# Fitting a helical minibinder to nicotinamidase

A surface made of loops and short helical stretches poses an awkward chemical problem. Much of what it exposes is backbone, which needs hydrogen-bond partners, while its nonpolar side chains need covering and its charges need either water or an opposite charge. The chosen site on nicotinamidase presented this mixture to a minibinder of 76 residues. Everything said here about structures and binding comes from computed predictions rather than measurements.

Target sequence: MKRLLVVVDMQNDFIDGALGTEEAKAIVEPVAAKIRAYEEDREGEVVFTLDTHFENYLDTLEGKKLPVPHCQKGSGGWKLHPSLEKFEGKRYEKSTFGCVAMARDLEKCEYESIEFVGLCTDICVIANAMIMRTEFPGTPIIVDASCCAGVTPQSHKTALEAMKMCQIDVIGE

Starting binder sequence: QPFANYTREELKMMLEVLPESKKKMKENIAFFKELAANAESEAQRQKYLAMVARLKKNLRSAKKRAKEVQAEYDAQ

Predicted structure:
Amino acid sequence: MKRLLVVVDMQNDFIDGALGTEEAKAIVEPVAAKIRAYEEDREGEVVFTLDTHFENYLDTLEGKKLPVPHCQKGSGGWKLHPSLEKFEGKRYEKSTFGCVAMARDLEKCEYESIEFVGLCTDICVIANAMIMRTEFPGTPIIVDASCCAGVTPQSHKTALEAMKMCQIDVIGE
Amino acid sequence: QPFANYTREELKMMLEVLPESKKKMKENIAFFKELAANAESEAQRQKYLAMVARLKKNLRSAKKRAKEVQAEYDAQ
Repeated sequence: MKRLLVVVDMQNDFIDGALGTEEAKAIVEPVAAKIRAYEEDREGEVVFTLDTHFENYLDTLEGKKLPVPHCQKGSGGWKLHPSLEKFEGKRYEKSTFGCVAMARDLEKCEYESIEFVGLCTDICVIANAMIMRTEFPGTPIIVDASCCAGVTPQSHKTALEAMKMCQIDVIGE
Repeated sequence: QPFANYTREELKMMLEVLPESKKKMKENIAFFKELAANAESEAQRQKYLAMVARLKKNLRSAKKRAKEVQAEYDAQ
């Protein structure tokens, strides 16, 4: 059975751009190292999510609540961090926090485990971890806290505790 | 030794992205200042001003990172 790594939204706008944080910058190399570990495993599989918006972002419900345009498809801010662009694996574009399409695309696969890393712990990471915890009820769901960053350190910790309550295995604390 | 572990190609990609990010942050700062000036409540005004402060911090960080990336690129 394969081990799946889901790399969530490691995009320039969340690292060096308008929505960046020092914590997001600090996980870039840990995330790259995690990807390399999965690539070295014969049973390892890596996929990526990409937060993806369009010119109408400010007219969306998300854009009204957070009127900071970001991750517009094709922009520099939308692209993966340069150190991660070289890695292979399917990219799932989403305009929502969680990517239901990814869960549906993968639902026929049997995974030994599904692990999440990336940005942000308290938004897109927790959203996708909960979707996969639900859609793969017999599969261990893992979040590596050392490879995740939240909007703030406190909201990062809050999200990790919420995930533990849903029987998600939090490692790297 | 900021960015010393990055390849020359990765540094080049950063040098292509950072100017766009700085421009967008400046535009967002102006936009949020306008939102704050027209806010319908003190609570909403403070929310927008907090975003201005965050964007200004990120703009300063982006300017510093751009200089460090350029210096490393030139040294390699």

The binder met the target with two helices and a loop preceding the first. At each step, a script made replacements in the incumbent, the best design up to that point, and the variant was compared with it.

## Step 1. Position 51

The first variant had isoleucine in place of Met51, a residue of the binder's second helix that packed against target Val68. Predicted affinity fell sharply, and the starting design remained the incumbent.

Isoleucine only grazed Val68, and binder Arg54 stopped packing against target Leu19. Both side chains are nonpolar, but isoleucine is shorter and branches near the backbone, so it probably lacked methionine's flexible reach.

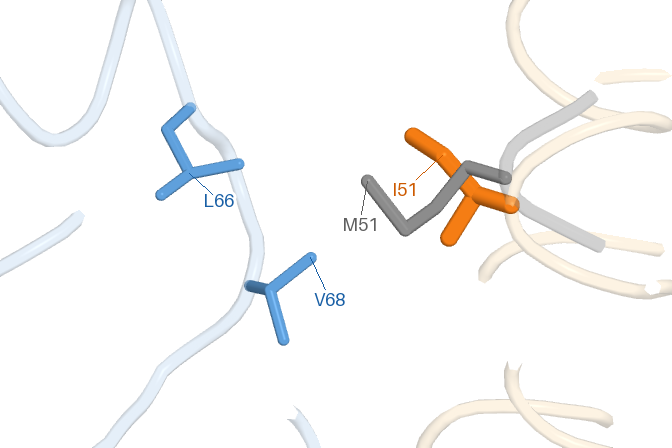
Isoleucine in place of binder Met51 near target Leu66 and Val68, with the old side chain gray, the new one orange and target residues blue. Dashes in these pictures mark polar contacts in a single prediction; the description keeps to bonds found in a majority of the models.

## Step 2. Position 6

Threonine was tried in place of Tyr6, which lay in the binder's loop and rested against target His81. By the model, the variant was far less likely to bind, and it was discarded.

No reliable binding arrangement emerged. Threonine retains a hydroxyl group but has no ring, suggesting that tyrosine's broad face mattered beside the histidine.

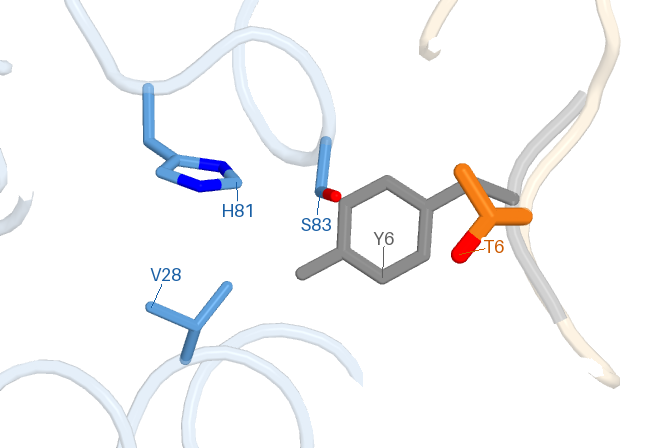
Threonine in place of binder Tyr6, with target Val28, His81 and Ser83.

## Step 3. Positions 24 and 30

This step put asparagine in place of Lys24 and lysine in place of Ala30, both in the binder's first helix. Lys24 had brushed target Ser75, while Ala30 had no consistent contact. The pair outperformed the incumbent in silico and was carried forward.

Neither new residue touched the target steadily, so the contacts did not explain the gain. Nor could either replacement be credited separately.

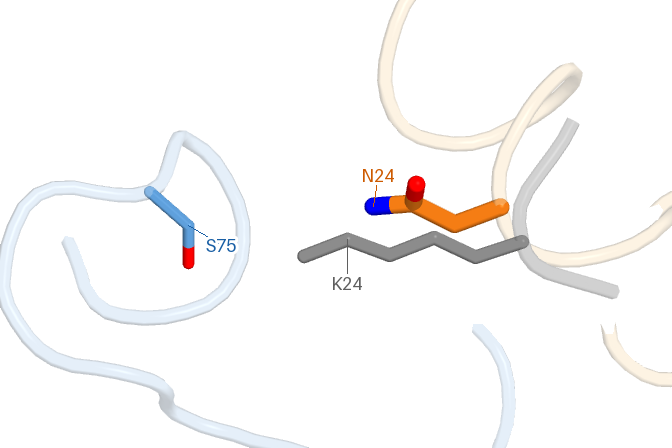
Asparagine in place of binder Lys24, near target Ser75.

## Step 4. Position 10

Tryptophan was introduced in place of Glu10, a first-helix residue that packed against target Ser83 and formed a salt bridge with target Lys86. The variant was predicted to bind much more weakly and was set aside.

The binder settled in a different position, with the tryptophan against target Glu29 and Pro30. A neutral ring cannot supply a countercharge to lysine, and losing that pairing may have unseated the original arrangement.

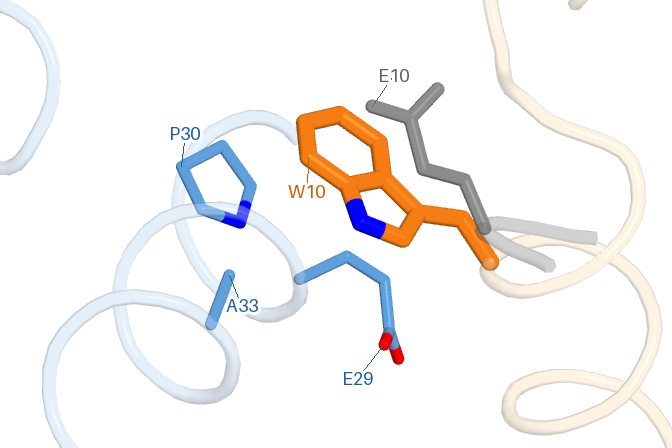
Tryptophan in place of binder Glu10, with target Glu29, Pro30 and Ala33 and the old binder overlaid on the new pose.

## Step 5. Positions 6 and 14

The binder received lysine in place of Tyr6 and asparagine in place of Met14. In the incumbent, the loop tyrosine lay against target His81 and Ser83, and the first-helix methionine against target Pro82. Predicted affinity dropped steeply, and neither replacement was kept.

The model could not place this binder with confidence. Both changes put polar groups where packing surfaces had been. Given step 2, losing the tyrosine ring might have sufficed, leaving the effect of asparagine unresolved.

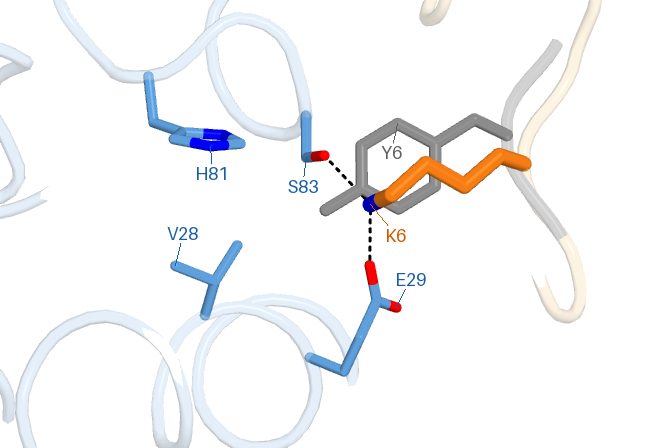
Lysine in place of binder Tyr6, with target Val28, Glu29, His81 and Ser83.

## Step 6. Position 51

Arginine was tested in place of binder Met51, the partner of target Val68. This design badly underperformed the incumbent in silico and was dropped.

Its placement on the target was uncertain. Arginine has ample length, but its charged tip is costly to bury against valine. Together with step 1, this suggested a need for both reach and nonpolar character.

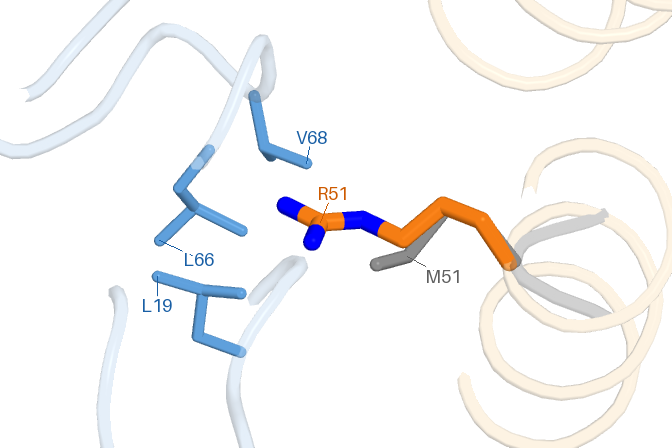
Arginine in place of binder Met51, overlaid on the earlier design's pose, with target Leu19, Leu66 and Val68.

## Step 7. Position 25

Histidine went in place of Met25, which extended from the binder's first helix onto target Gly17 and Ala18. Binding became far less likely, by the model, so the incumbent stood.

No dependable complex was obtained. Glycine and alanine offer a low surface that suits close aliphatic packing, and a rigid, polar ring probably fitted it poorly.

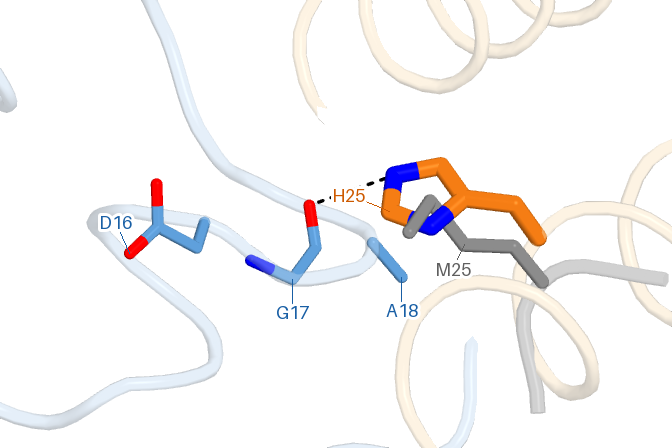
Histidine in place of binder Met25, with target Asp16, Gly17 and Ala18.

## Step 8. Position 65

The next variant carried methionine in place of Arg65. From the binder's second helix, this arginine packed against target Asp16 and Lys25 and made a salt bridge to the aspartate. A large fall in predicted affinity ruled the variant out.

The binder shifted to another position, and the methionine found no steady partner. Methionine resembles arginine's flexible stem but lacks its positive charge, which pointed to the salt bridge as the important loss.

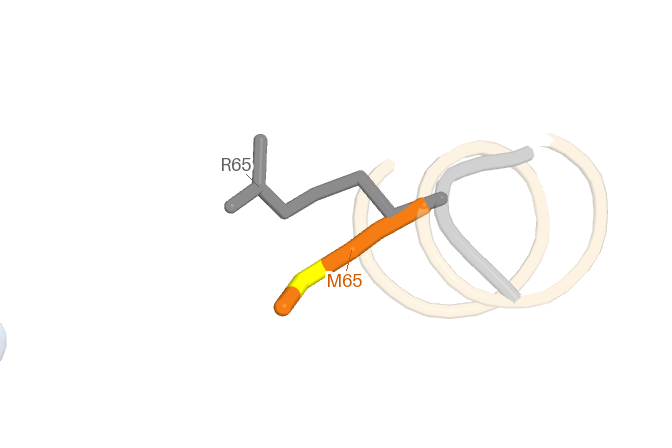
Methionine in place of binder Arg65, with the old binder overlaid on the new pose and no target residue near enough to draw.

## Step 9. Position 20

Glutamine was put in place of Glu20, a first-helix residue that lay against target Ser75 and hydrogen-bonded to the backbone of target Gly76. The design was predicted to bind far more weakly and was not retained.

The model reached no trustworthy arrangement. Because the two side chains are almost the same size, charge was the likely difference: a carboxylate accepts a backbone hydrogen bond more strongly than a neutral amide does.

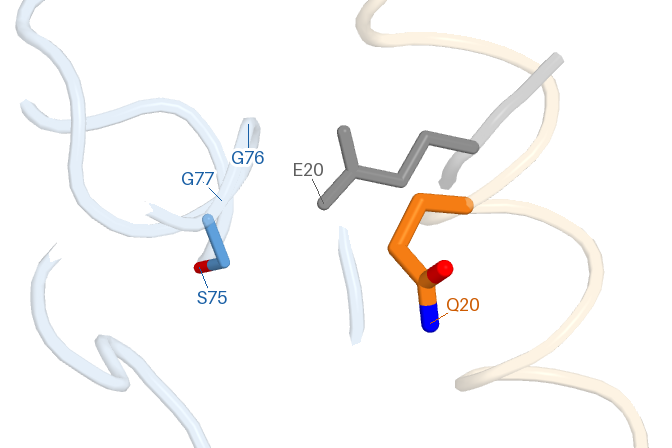
Glutamine in place of binder Glu20, with target Ser75, Gly76 and Gly77.

## Step 10. Positions 14 and 65

Tyrosine in place of binder Met14 was combined with proline in place of binder Arg65. The methionine had covered target Pro82, and the arginine had engaged target Asp16 and Lys25. In silico, the combination underperformed by a wide margin and was rejected.

The tyrosine packed against Asp16, His81 and Pro82 and hydrogen-bonded to Asp16, whereas the proline had no lasting contact. Proline removed the salt bridge and tends to disrupt helices, which could have masked any benefit from tyrosine.

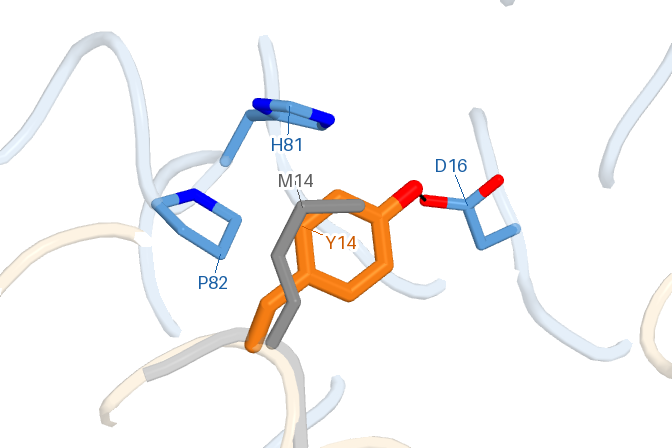
Tyrosine in place of binder Met14, with target Asp16, His81 and Pro82.

## Step 11. Position 10

Histidine was tried in place of binder Glu10, the neighbor of target Ser83 and charge partner of target Lys86. Predicted affinity fell a long way, leaving the incumbent unchanged.

The complex could not be modelled confidently. Histidine is smaller and more polar than tryptophan but likewise offers no negative charge, strengthening the inference that Lys86 needed an acidic partner.

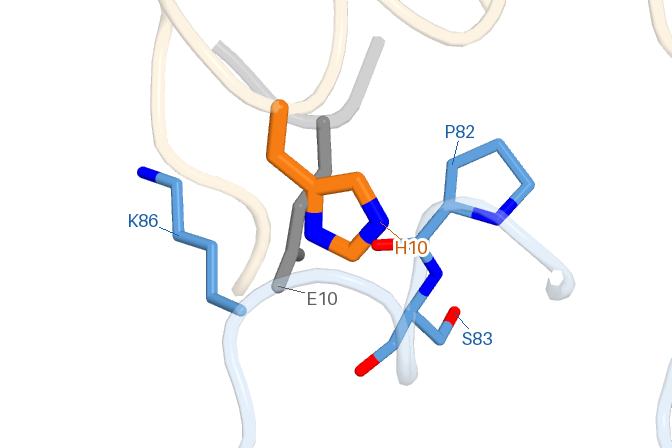
Histidine in place of binder Glu10, with target Pro82, Ser83 and Lys86.

## Step 12. Positions 10 and 51

This variant had asparagine in place of binder Glu10, which met target Ser83 and Lys86, and phenylalanine in place of binder Met51, which met target Val68. The model made it much less likely to bind, and both replacements were abandoned.

No convincing placement was found. Asparagine gave up the salt bridge, and phenylalanine exchanged a pliable chain for a stiff ring. Either could have been responsible.

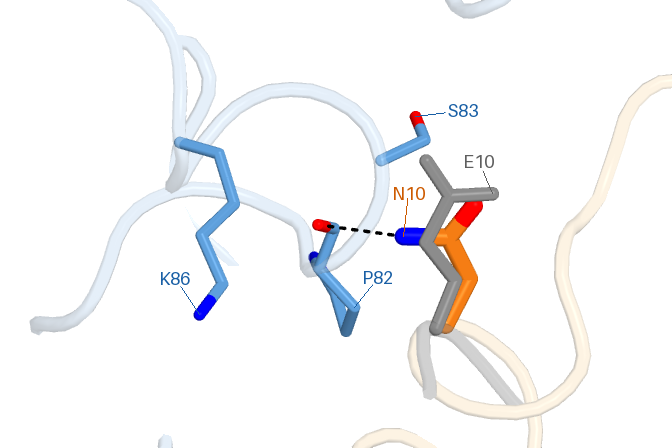
Asparagine in place of binder Glu10, with target Pro82, Ser83 and Lys86.

## Step 13. Position 65

Tyrosine was introduced in place of binder Arg65, which spanned target Asp16 and Lys25. Much weaker binding was predicted, and the arginine stayed.

The binder's position was left unsettled. Tyrosine can donate a hydrogen bond to aspartate, but a neutral hydroxyl was apparently no substitute for a charged group on a flexible stem.

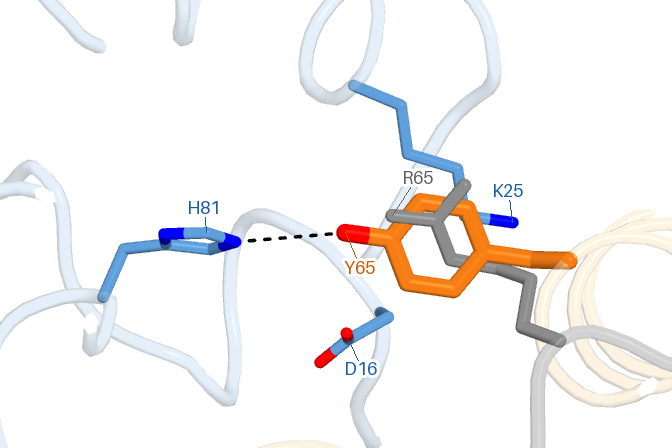
Tyrosine in place of binder Arg65, with target Asp16, Lys25 and His81.

## Step 14. Positions 17 and 65

The binder was given asparagine in place of Val17 and tryptophan in place of Arg65. The first-helix valine had packed against target Asn12 and Gly76, and the arginine against target Asp16 and Lys25. The pair greatly underperformed in silico and went no further.

Again the model offered no secure arrangement. Every variant lacking Arg65 had fared poorly, so the missing charge was a plausible cause, and the cost of changing Val17 remained unknown.

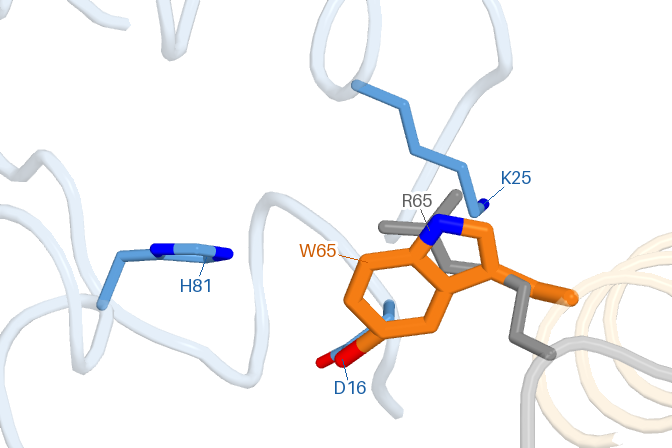
Tryptophan in place of binder Arg65, with target Asp16, Lys25 and His81.

## Step 15. Position 25

Isoleucine was tested in place of binder Met25, which covered target Gly17 and Ala18. Predicted affinity rose, and this variant became the incumbent.

Isoleucine kept the same partners, while binder Met14 gained packing against target His81. Unlike histidine, isoleucine preserved an aliphatic surface, and being less flexible than methionine it may have seated the helix more firmly. The same exchange had been costly at position 51, so its value depended on the surroundings.

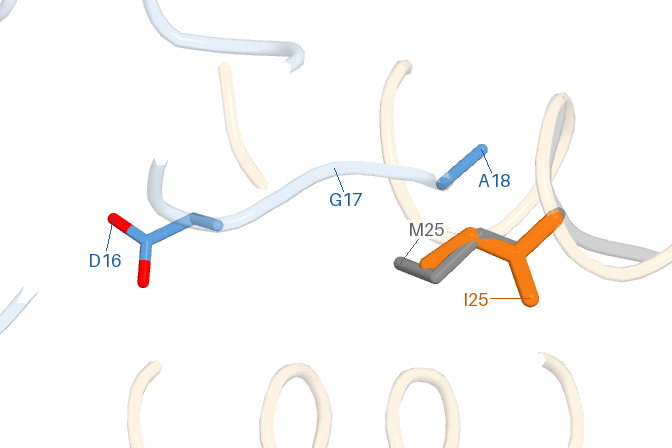
Isoleucine in place of binder Met25, with target Asp16, Gly17 and Ala18.

## Step 16. Position 20

Glutamine in place of binder Glu20 was examined on the new incumbent, where the glutamate hydrogen-bonded to the backbone of target Gly76. The variant was far less likely to bind, by the model, and glutamate was retained.

The glutamine made no persistent contact. Agreement with step 9 supported the inference that this backbone site preferred a charged acceptor.

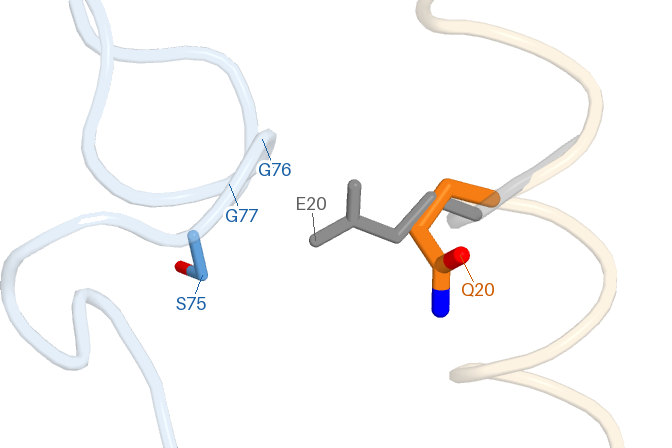
Glutamine in place of binder Glu20, beside target Ser75, Gly76 and Gly77.

## Step 17. Positions 24 and 74

Phenylalanine in place of binder Asn24 accompanied glutamate in place of binder Asp74. The asparagine had lightly touched target Ala18 and Pro69, while the aspartate, in the second helix, had no steady contact. Predicted affinity fell markedly, and the incumbent was kept.

Glu74 had no steady contact either. Phe24 packed against target Asn12, Asp13, Asp16, Gly17, Gly76 and Gly77, but binder Glu20 lost its hydrogen bond to Gly76, and binder Met14 left target His81. The ring may have crowded out better interactions, although its effect was not isolated.

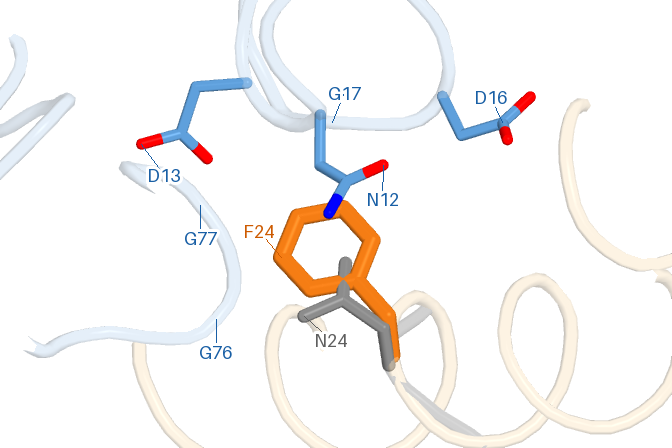
Phenylalanine in place of binder Asn24, with target Asn12, Asp13, Asp16, Gly17, Gly76 and Gly77 and the old binder overlaid on the new pose.

## Step 18. Position 28

Leucine was put in place of Asn28, a first-helix residue that skimmed target Ala18, Pro67, Val68 and Pro69. The design was predicted to bind more tightly and became the incumbent.

Leucine made only light contact with Ala18, Val68 and Pro69, so added packing did not explain the gain. It may have suited these nonpolar surroundings better, and it also favors a helix more than asparagine does.

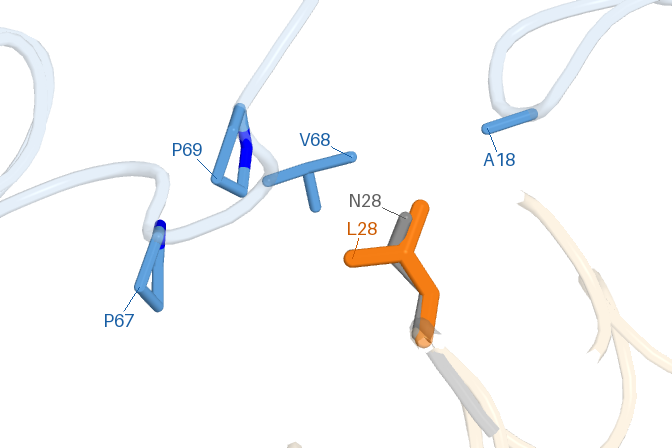
Leucine in place of binder Asn28, with target Ala18, Pro67, Val68 and Pro69.

## The resulting design

The best design overall came from step 18 and carried Asn24, Ile25, Leu28 and Lys30. It far outperformed the starting binder in silico, and its interface was predicted with confidence.

Final binder sequence: QPFANYTREELKMMLEVLPESKKNIKELIKFFKELAANAESEAQRQKYLAMVARLKKNLRSAKKRAKEVQAEYDAQ

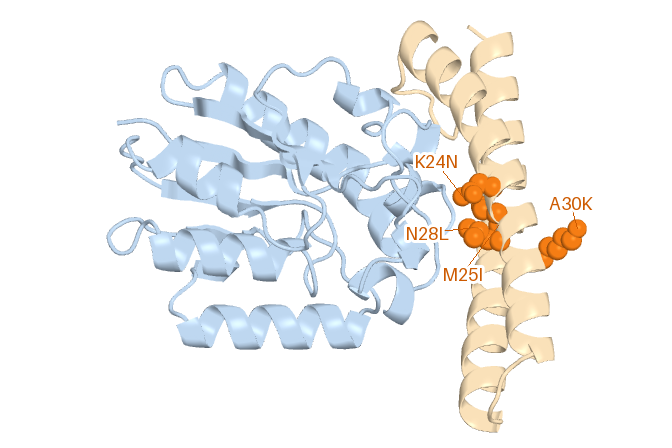
The whole final complex, with the target pale blue, the binder pale orange and side chains that differ from the start shown as orange spheres.

## What the target wants

The predictions favored charged binder residues at separate anchoring points: glutamate at position 10 for target Lys86, glutamate at 20 for the backbone of target Gly76, and arginine at 65 for target Asp16. They also favored an aromatic ring at binder position 6 against target His81 and Ser83, a compact aliphatic residue at 25 over target Gly17 and Ala18, and flexible methionine at 51 against target Val68. Leucine was preferred to asparagine at binder position 28.

Other contacts persisted without being tested individually. Binder Met13 and Met14 covered the region around target Pro82, binder Val17 and Leu18 met target Asn12 and Asp16 respectively, and binder Phe32 rested on target Pro67 and Val68. Binder Leu55 packed against target Ala18, while binder Arg54 and Asn58 hydrogen-bonded to the target backbone from Ala18 to Gly20.

The predictions argued against neutralizing the charged anchors, even with a side chain of similar size, and against putting polar groups on the nonpolar patches. More tentatively, they disfavored a bulky ring at binder position 24, where new packing came with the loss of an established hydrogen bond.